# Substitutions in an antibody Fv against acyl carrier protein

The target is a Clostridia acyl carrier protein, a small protein that ferries growing fatty acid chains between enzymes. The site spans helices and loops rich in acidic side chains, with a few hydrophobic ones among them.

Target sequence: MFEKIAKIIAEQLEIDDLSNIKPETSIMNDLEADSLDAVEIVMAIEDEFGIEISDEDAEQFKNIGDIARYVESRQA

Starting Fv: VH: QVQLVQSGAEVKKPGSSVKVSCKASGYNFDDYVINWVRQAPGQGLEWMGRVFIEFDKTDYAEKFKKRVTITADKSTSTAYMELSSLRSEDTAVYYCARLPSRRNSNSYWGQGTLVTVSS VL: EIVLTQSPDFQSVTPKEKVTITCSANSAIKSVYWYQQKPDQSPKLWVHGTSNLESGVPSRFSGSGSGTDFTLTINSLEAEDAATYYCHHRHRSTTTFGGGTKVEIK

Folding the sequences together gives this model.
Amino acid sequence: MFEKIAKIIAEQLEIDDLSNIKPETSIMNDLEADSLDAVEIVMAIEDEFGIEISDEDAEQFKNIGDIARYVESRQA
Amino acid sequence: QVQLVQSGAEVKKPGSSVKVSCKASGYNFDDYVINWVRQAPGQGLEWMGRVFIEFDKTDYAEKFKKRVTITADKSTSTAYMELSSLRSEDTAVYYCARLPSRRNSNSYWGQGTLVTVSS
Amino acid sequence: EIVLTQSPDFQSVTPKEKVTITCSANSAIKSVYWYQQKPDQSPKLWVHGTSNLESGVPSRFSGSGSGTDFTLTINSLEAEDAATYYCHHRHRSTTTFGGGTKVEIK
């Protein structure tokens, strides 16, 4: 699951250096995403996994690992 | 220094397959995306796909999705592009490349591999 | 799918004159990259992020544009600028190149 989410994030942020994309990585702080990038990443994840992510839930994600766990919980 | 060194030129018959290699050196192979781009004689650049080596994930251009397979061997720092069901219009120079990203404007290209498809 | 259309396909220009190359997208995009390619060579990144010249690129080059229309300009053409120029865009799961613009010295 992490690798699928990490790929979506790398695509959306146009990142080729994958070394800093880890479960503990913060999209905003570590990958320099802005608010629009964050919205677009969430939408891309919703589309890929066929789920809906509320704004309240999205605001709780601190790192990519949180996102991966959330998506896994919504597909189990 | 970053280098991408590709396998040599090949002559292939229609209907066969070709597998081009791209050996990377001078950097940590797993940390970067490798793209494949081709250029038919007298024509422009055409993106075929890429591999996210660390994540073992690929993207393919729709035109090639059914015929191309892109892989990477971490132990030899080598990426591969295999194109099947070759046609004469697949005659081109095939490049592997690290393309620029939001955070890194560096671009590195292999020397190119000429694949000629003729009967 | 994003399609980049470059114009013109070819121009022959007198030395010291201005060259303008355009790249038009079929829908709005954030930015383009520009590459220079000389015969029998791999492409070289020339401009990133629409307007940022790569190290070693002469200041006579400039990039501009937004939305669907992007431009590479050479304000005073030199002999070493004769080449084919490609625009490039990266979007989610795809990457695309324009068809190229060949620039020759008249």

Every structure and binding outcome here comes from computation, and none from experiment. Binder residues are marked VH or VL, and each chain is numbered sequentially rather than by an antibody scheme. Each mutant is compared with the baseline, the best design so far.

## VH V33P, K57S, R102P and VL T94L

Q: VH Val33 and Arg102 make backbone hydrogen bonds with target Asp16 and Glu14 respectively, and the arginine also pairs with target Asp37. VH Lys57 lies along target Glu3, Lys4 and Lys7, while VL Thr94 has no regular partner. What happens when all four change?

A: The mutant is predicted to bind far worse, and it cannot be placed reliably on the target. Proline lacks a backbone NH and restricts loop shape, so the prolines are plausible causes, though neither is tested alone.

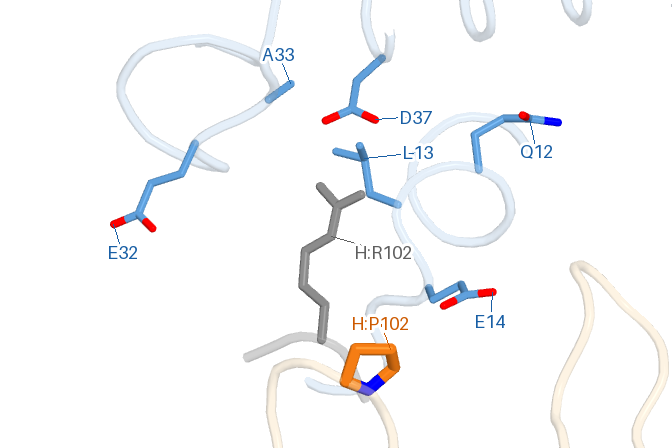
VH R102P near target Leu13, Glu14 and Asp37, with the old side chain gray, the new one orange and target residues blue. These views use one predicted model apiece and draw its polar contacts as dashes; the description keeps to bonds found in a majority of the models.

## VH F55M

Q: The ring of VH Phe55 rests against target Glu3, Ala6, Leu18 and Ile21. How does methionine compare?

A: It is predicted to be very harmful. Methionine reaches target Ala6, Lys7 and Leu18 but misses Glu3 and Ile21, and VH Val33 and Glu54 lose touch with target Leu18. A flexible chain probably fills this hydrophobic patch less well than a broad ring.

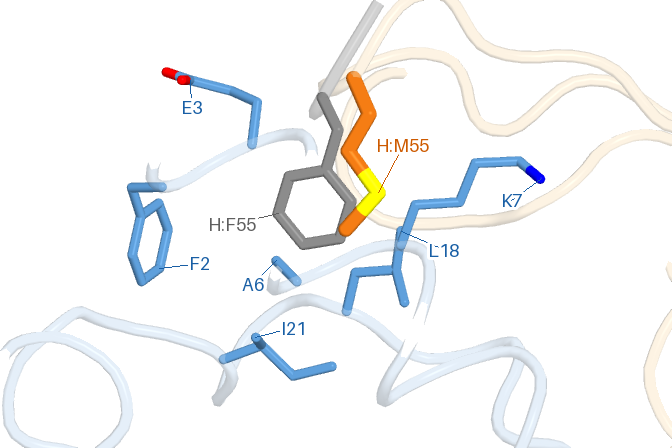
VH F55M beside target Glu3, Ala6, Leu18 and Ile21.

## VH Y32F, I53T, F55M and P100I

Q: VH Tyr32 hydrogen-bonds to target Asp17, VH Ile53 grazes target Leu18, VH Phe55 covers the hydrophobic patch, and VH Pro100 makes no lasting contact. What does replacing them together do?

A: The result is a far poorer predicted binder, with no dependable model of the complex. F55M is already damaging alone and may suffice to explain this.

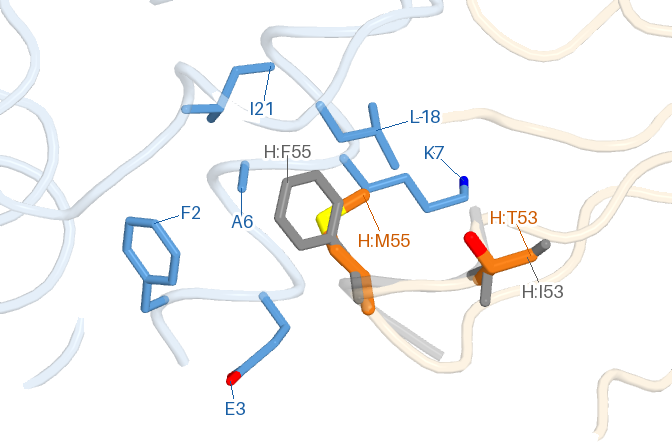
VH F55M and I53T laid onto the baseline's pose, near target Ala6, Leu18 and Ile21.

## VH D31T

Q: VH Asp31 touches target Ser19 and bonds backbone to backbone with target Leu18. How does threonine fare?

A: It is predicted to be harmless, with no clear gain, so the baseline stays. Both contacts survive, although hydrogen bonds to target Asp17 and Ile15 disappear elsewhere. This position seems to work mainly through its backbone.

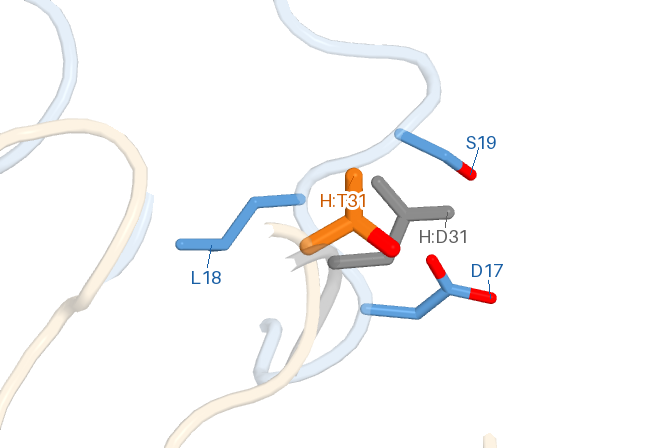
VH D31T beside target Asp17, Leu18 and Ser19.

## VH K57W and R102N

Q: VH Lys57 lines target Glu3, Lys4 and Lys7. VH Arg102 holds the target backbone at Leu13 and Glu14 and forms a salt bridge with target Asp37. What do tryptophan and asparagine do here?

A: Together they are predicted to destabilize the complex. Tryptophan hydrogen-bonds to target Glu3 and reaches Ala6 and Leu18, while asparagine keeps the backbone bonds but loses the salt bridge. The cost may come from removing positive charges, or from crowding VH Phe52 and Phe55, which both lose some contact.

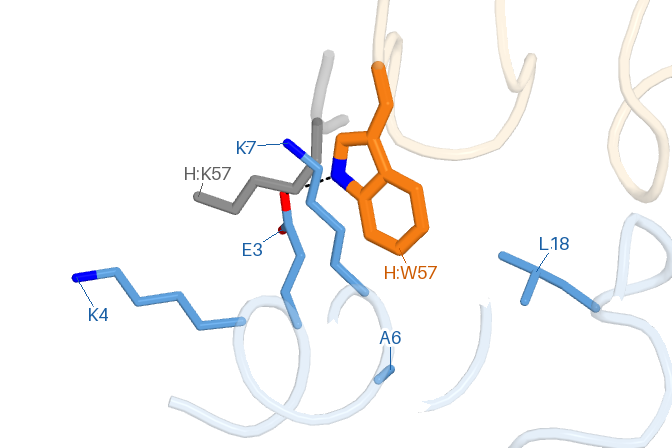
VH K57W among target Glu3, Ala6, Lys7 and Leu18.

## VH S105E

Q: VH Ser105, in CDR-H3, has no consistent contact with the target. What is the effect of glutamate?

A: It is predicted to be helpful, and S105E joins the baseline. The glutamate does not engage the target either, but VH Ser101 and Arg102 gain hydrogen bonds to the target backbone at Asp16 and Glu32. An indirect effect on loop shape is possible.

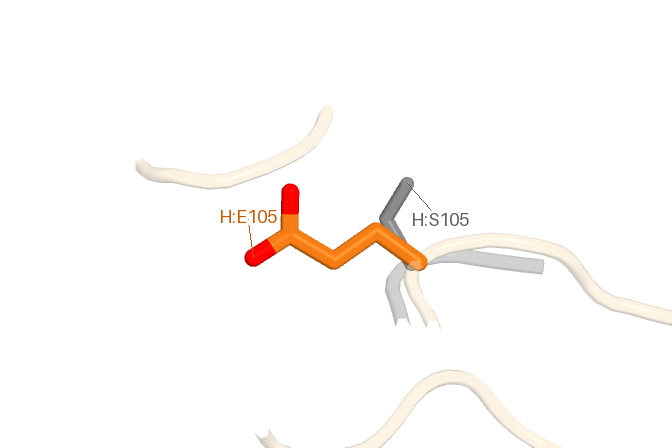
VH S105E, with no target residue close enough to show.

## VH V33L

Q: VH Val33 nestles against target Asp16 and Leu18 and shares a backbone hydrogen bond with that aspartate. What does the longer leucine do?

A: The mutant is predicted to bind much worse. Leucine touches the same residues, but the backbone bond is gone, as are CDR-H3 hydrogen bonds to the target backbone. The extra bulk probably pushes the target loop out of alignment.

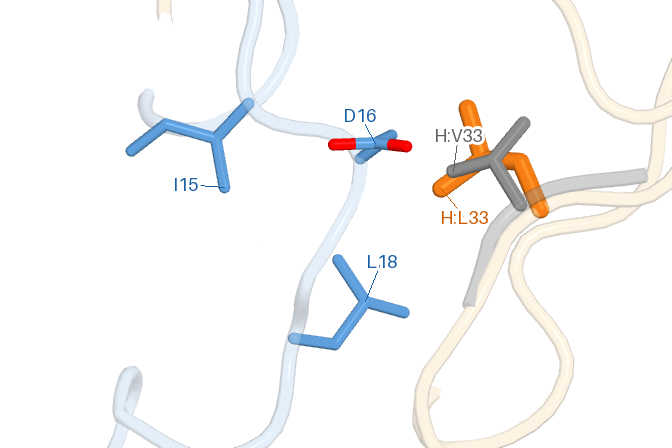
VH V33L beside target Ile15, Asp16 and Leu18.

## VH K57M and VL T95A

Q: VH Lys57 meets target Glu3, Lys4 and Lys7, whereas VL Thr95 has no persistent partner. How does this pair of substitutions fare?

A: It is predicted to be harmful. Methionine keeps lysine's neighbours and alanine gains none. Elsewhere, salt bridges to target Glu11 and Asp37 appear while hydrogen bonds to target Asp16 and Glu32 vanish. These mixed changes offer no clear explanation.

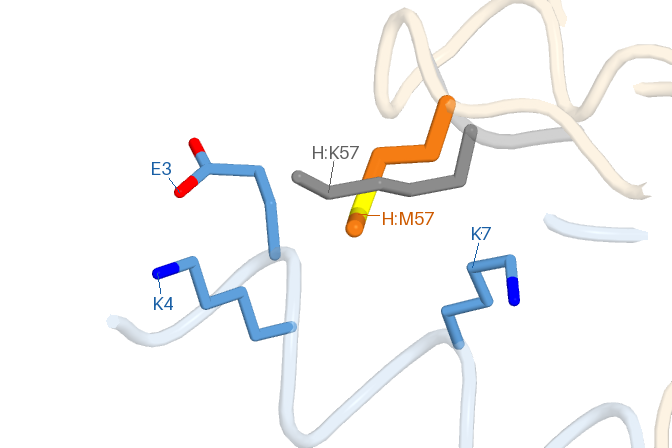
VH K57M beside target Glu3, Lys4 and Lys7.

## VH K57M

Q: What if VH Lys57, lying against target Glu3, Lys4 and Lys7, becomes methionine with no other change?

A: Predicted binding is about the same, and the baseline is kept. Methionine covers the same residues, so lysine's charge appears dispensable. By comparison, VL T95A is implicated in the previous loss, at least in that combination.

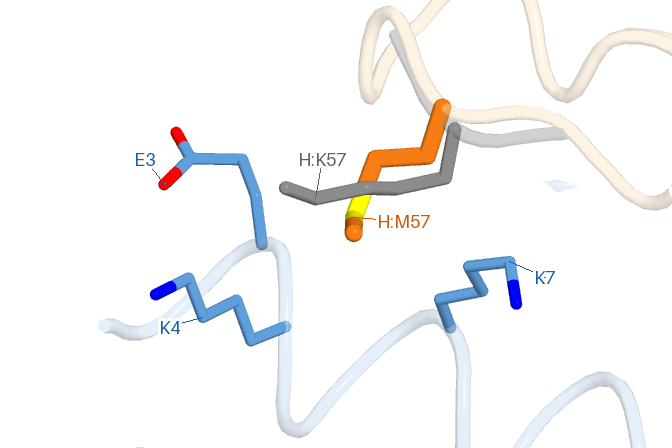
VH K57M as a single substitution, near target Glu3, Lys4 and Lys7.

## VH I53L

Q: VH Ile53 only brushes target Leu18. What follows from swapping it for its isomer?

A: Leucine is predicted to destabilize the complex greatly. Its own contact remains marginal, but VL Arg92 loses its links to target Glu14 and Glu40. Local contacts do not explain so large an effect; isoleucine's branching may help shape CDR-H2.

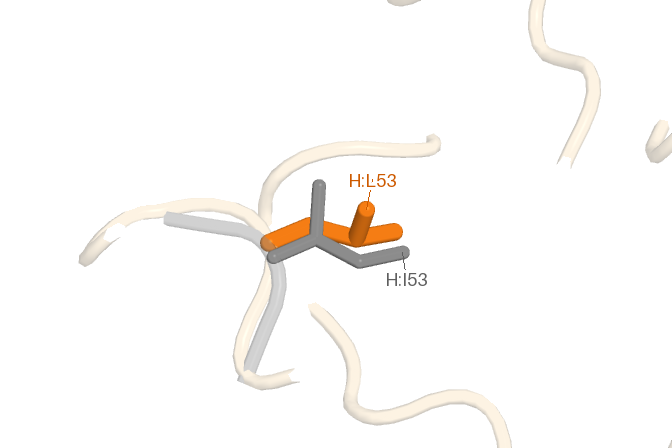
VH I53L, with no target residue near enough to draw.

## VH D30H, Y32R, T58N and VL R92M

Q: VH Asp30 and Thr58 skim target Leu18 and Lys7 respectively, and VH Tyr32 hydrogen-bonds to target Asp17. VL Arg92 has a backbone hydrogen bond with target Glu14 and a salt bridge with Glu40. What comes of changing all four?

A: This mutant is a poorer predicted binder. VH Arg32 pairs with target Asp17 and VH Asn58 gains a backbone hydrogen bond with target Lys7, but VL Met92 merely leans on target Gln12. Losing the VL arginine's bonds, along with some from CDR-H3, may outweigh the gains.

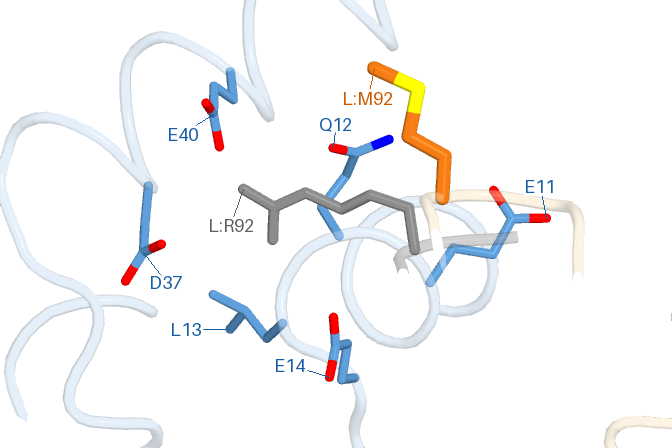
VL R92M near target Gln12, Glu14 and Glu40.

## VH D31L, R50M and VL H91L, S93L

Q: VH Asp31 contacts target Leu18 and Ser19, and VH Arg50 has no settled partner. VL His91 just reaches target Glu14, and VL Ser93 sits against target Glu11. How do hydrophobic replacements fare?

A: They are predicted to be very harmful, and no trustworthy binding arrangement emerges. No substitution can be singled out, but trading polar and charged groups for hydrocarbon probably suits this charged surface poorly.

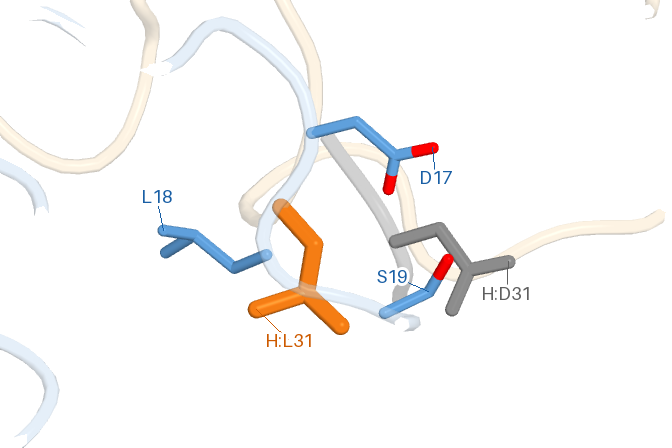
VH D31L near target Asp17, Leu18 and Ser19.

## VH E54I, K57M, P100A and VL S93K

Q: VH Glu54 touches target Leu18, VH Lys57 lines target Glu3, Lys4 and Lys7, and VH Pro100 lacks a stable contact. VL Ser93 adjoins target Glu11. What does this combination do?

A: It is predicted to bind better, and all four substitutions enter the baseline. VL Lys93 forms a salt bridge with target Glu48 and a backbone hydrogen bond with Glu11. VH Ile54 meets target Leu18, VH Met57 keeps its neighbours, and VH Ala100 grazes target Asp16. VH Arg50 and VL Lys30 also pair with target Glu11 and Asp37 respectively.

Better charge matching and a hydrophobic partner for target Leu18 are likely contributors, though the credit belongs to the set.

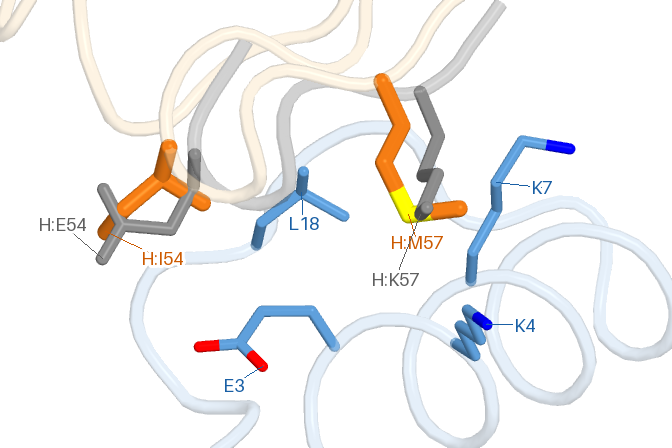
VH K57M and E54I beside target Glu3, Lys4, Lys7 and Leu18.

## VH N28T and N106K

Q: Neither VH Asn28 in CDR-H1 nor VH Asn106 in CDR-H3 regularly touches the target. What happens with threonine and lysine?

A: The mutant is predicted to bind worse. Neither new residue finds a partner. VL Arg92 trades target Asp47 for Glu11, and VL Lys93 loses its backbone bond to that glutamate. The cause is unclear, but added positive charge is evidently no guarantee of improvement.

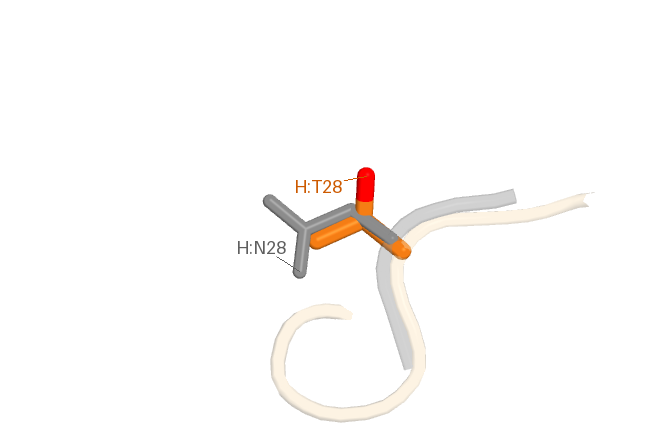
VH N28T, with no target residue within drawing range.

## VH F55H and S101K

Q: VH Phe55 covers target Glu3, Ala6, Lys7 and Leu18, while VH Ser101 lightly contacts target Glu14 and Asp16. How do histidine and lysine compare?

A: They give a much poorer predicted binder. Histidine retains only target Glu3 and Ala6, and lysine lies against target Ile15 without forming a salt bridge. Reduced coverage of the hydrophobic patch would fit the F55M result, although S101K may contribute.

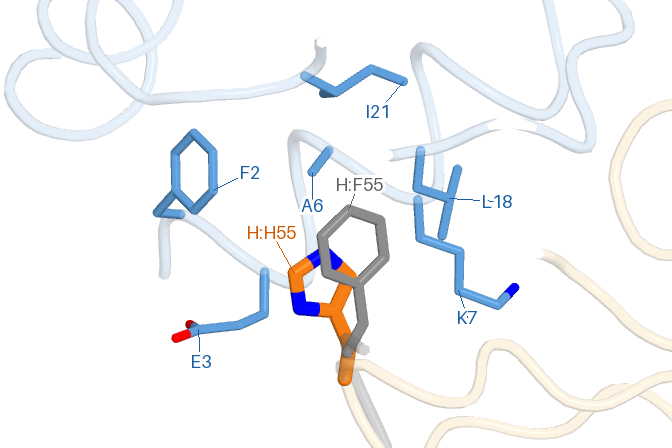
VH F55H near target Glu3, Ala6, Lys7 and Leu18.

## VH I34L and VL T95A

Q: VH Ile34 in CDR-H1 and VL Thr95 in CDR-L3 both lack sustained target contact. What is the effect of changing them together?

A: The pair is predicted to stabilize the complex and is carried forward. Neither new residue engages the target, and VH Arg103 loses a hydrogen bond to target Asp30, so the contacts do not explain the gain. Internal packing may shift. Since VL T95A earlier accompanies a loss, either its effect depends on context or VH I34L may outweigh it.

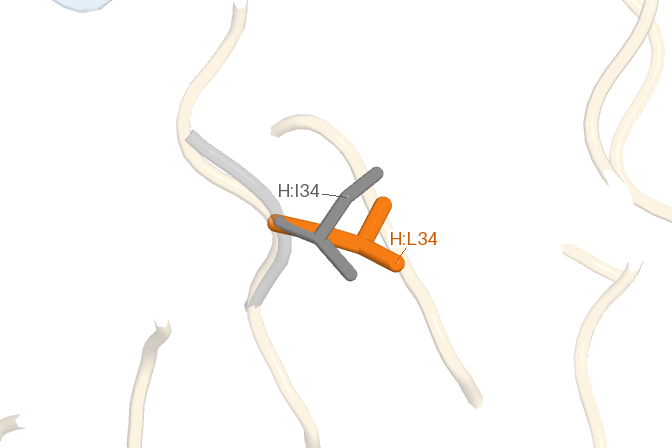
VH I34L, with no target residue close enough to appear.

## The resulting design

The best design overall carries VH I34L, E54I, K57M, P100A and S105E, with VL S93K and T95A. It is predicted to bind far better than the starting Fv, and its interface is modelled with confidence.

Final Fv: VH: QVQLVQSGAEVKKPGSSVKVSCKASGYNFDDYVLNWVRQAPGQGLEWMGRVFIIFDMTDYAEKFKKRVTITADKSTSTAYMELSSLRSEDTAVYYCARLASRRNENSYWGQGTLVTVSS VL: EIVLTQSPDFQSVTPKEKVTITCSANSAIKSVYWYQQKPDQSPKLWVHGTSNLESGVPSRFSGSGSGTDFTLTINSLEAEDAATYYCHHRHRKTATFGGGTKVEIK

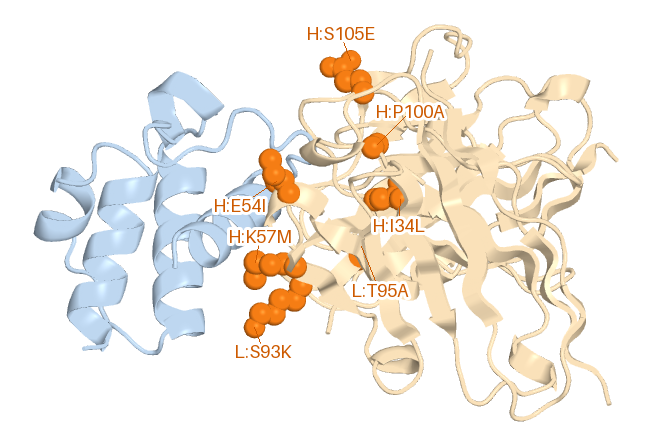
The whole final complex, with the target pale blue, the binder pale orange and side chains that differ from the start as orange spheres.

## What this target wants from a binder

The predictions favor hydrophobic cover for target Ala6, Leu18 and Ile21, centred on phenylalanine at VH 55. VH Phe52 and Ile54 add contact with target Leu18, and either lysine or methionine serves at VH 57.

Along the target loop, they favor backbone pairing of VH Asp31 with target Leu18, VH Val33 with target Asp16, and VH Arg102 with target Glu14. Threonine is tolerated at VH 31, while VH 33 does best with compact valine.

They also favor positive side chains placed where they reach acidic partners. In the final model, VH Arg50 pairs with target Glu11, VH Arg102 with target Asp37, VL Lys30 with target Asp37 and Glu40, and VL Arg90 with target Asp16. VL Arg92 and Lys93 engage the target's Asp47 and Glu48 region.

The predictions argue most clearly against methionine at VH 55 and leucine at VH 33 or 53. Combined mutants suggest also avoiding histidine at VH 55, prolines at backbone-pairing positions, and loss of the salt-bridging arginines. Positions with little or no target contact still deserve care, since the predictions favor both isoleucine at VH 53 and glutamate at VH 105.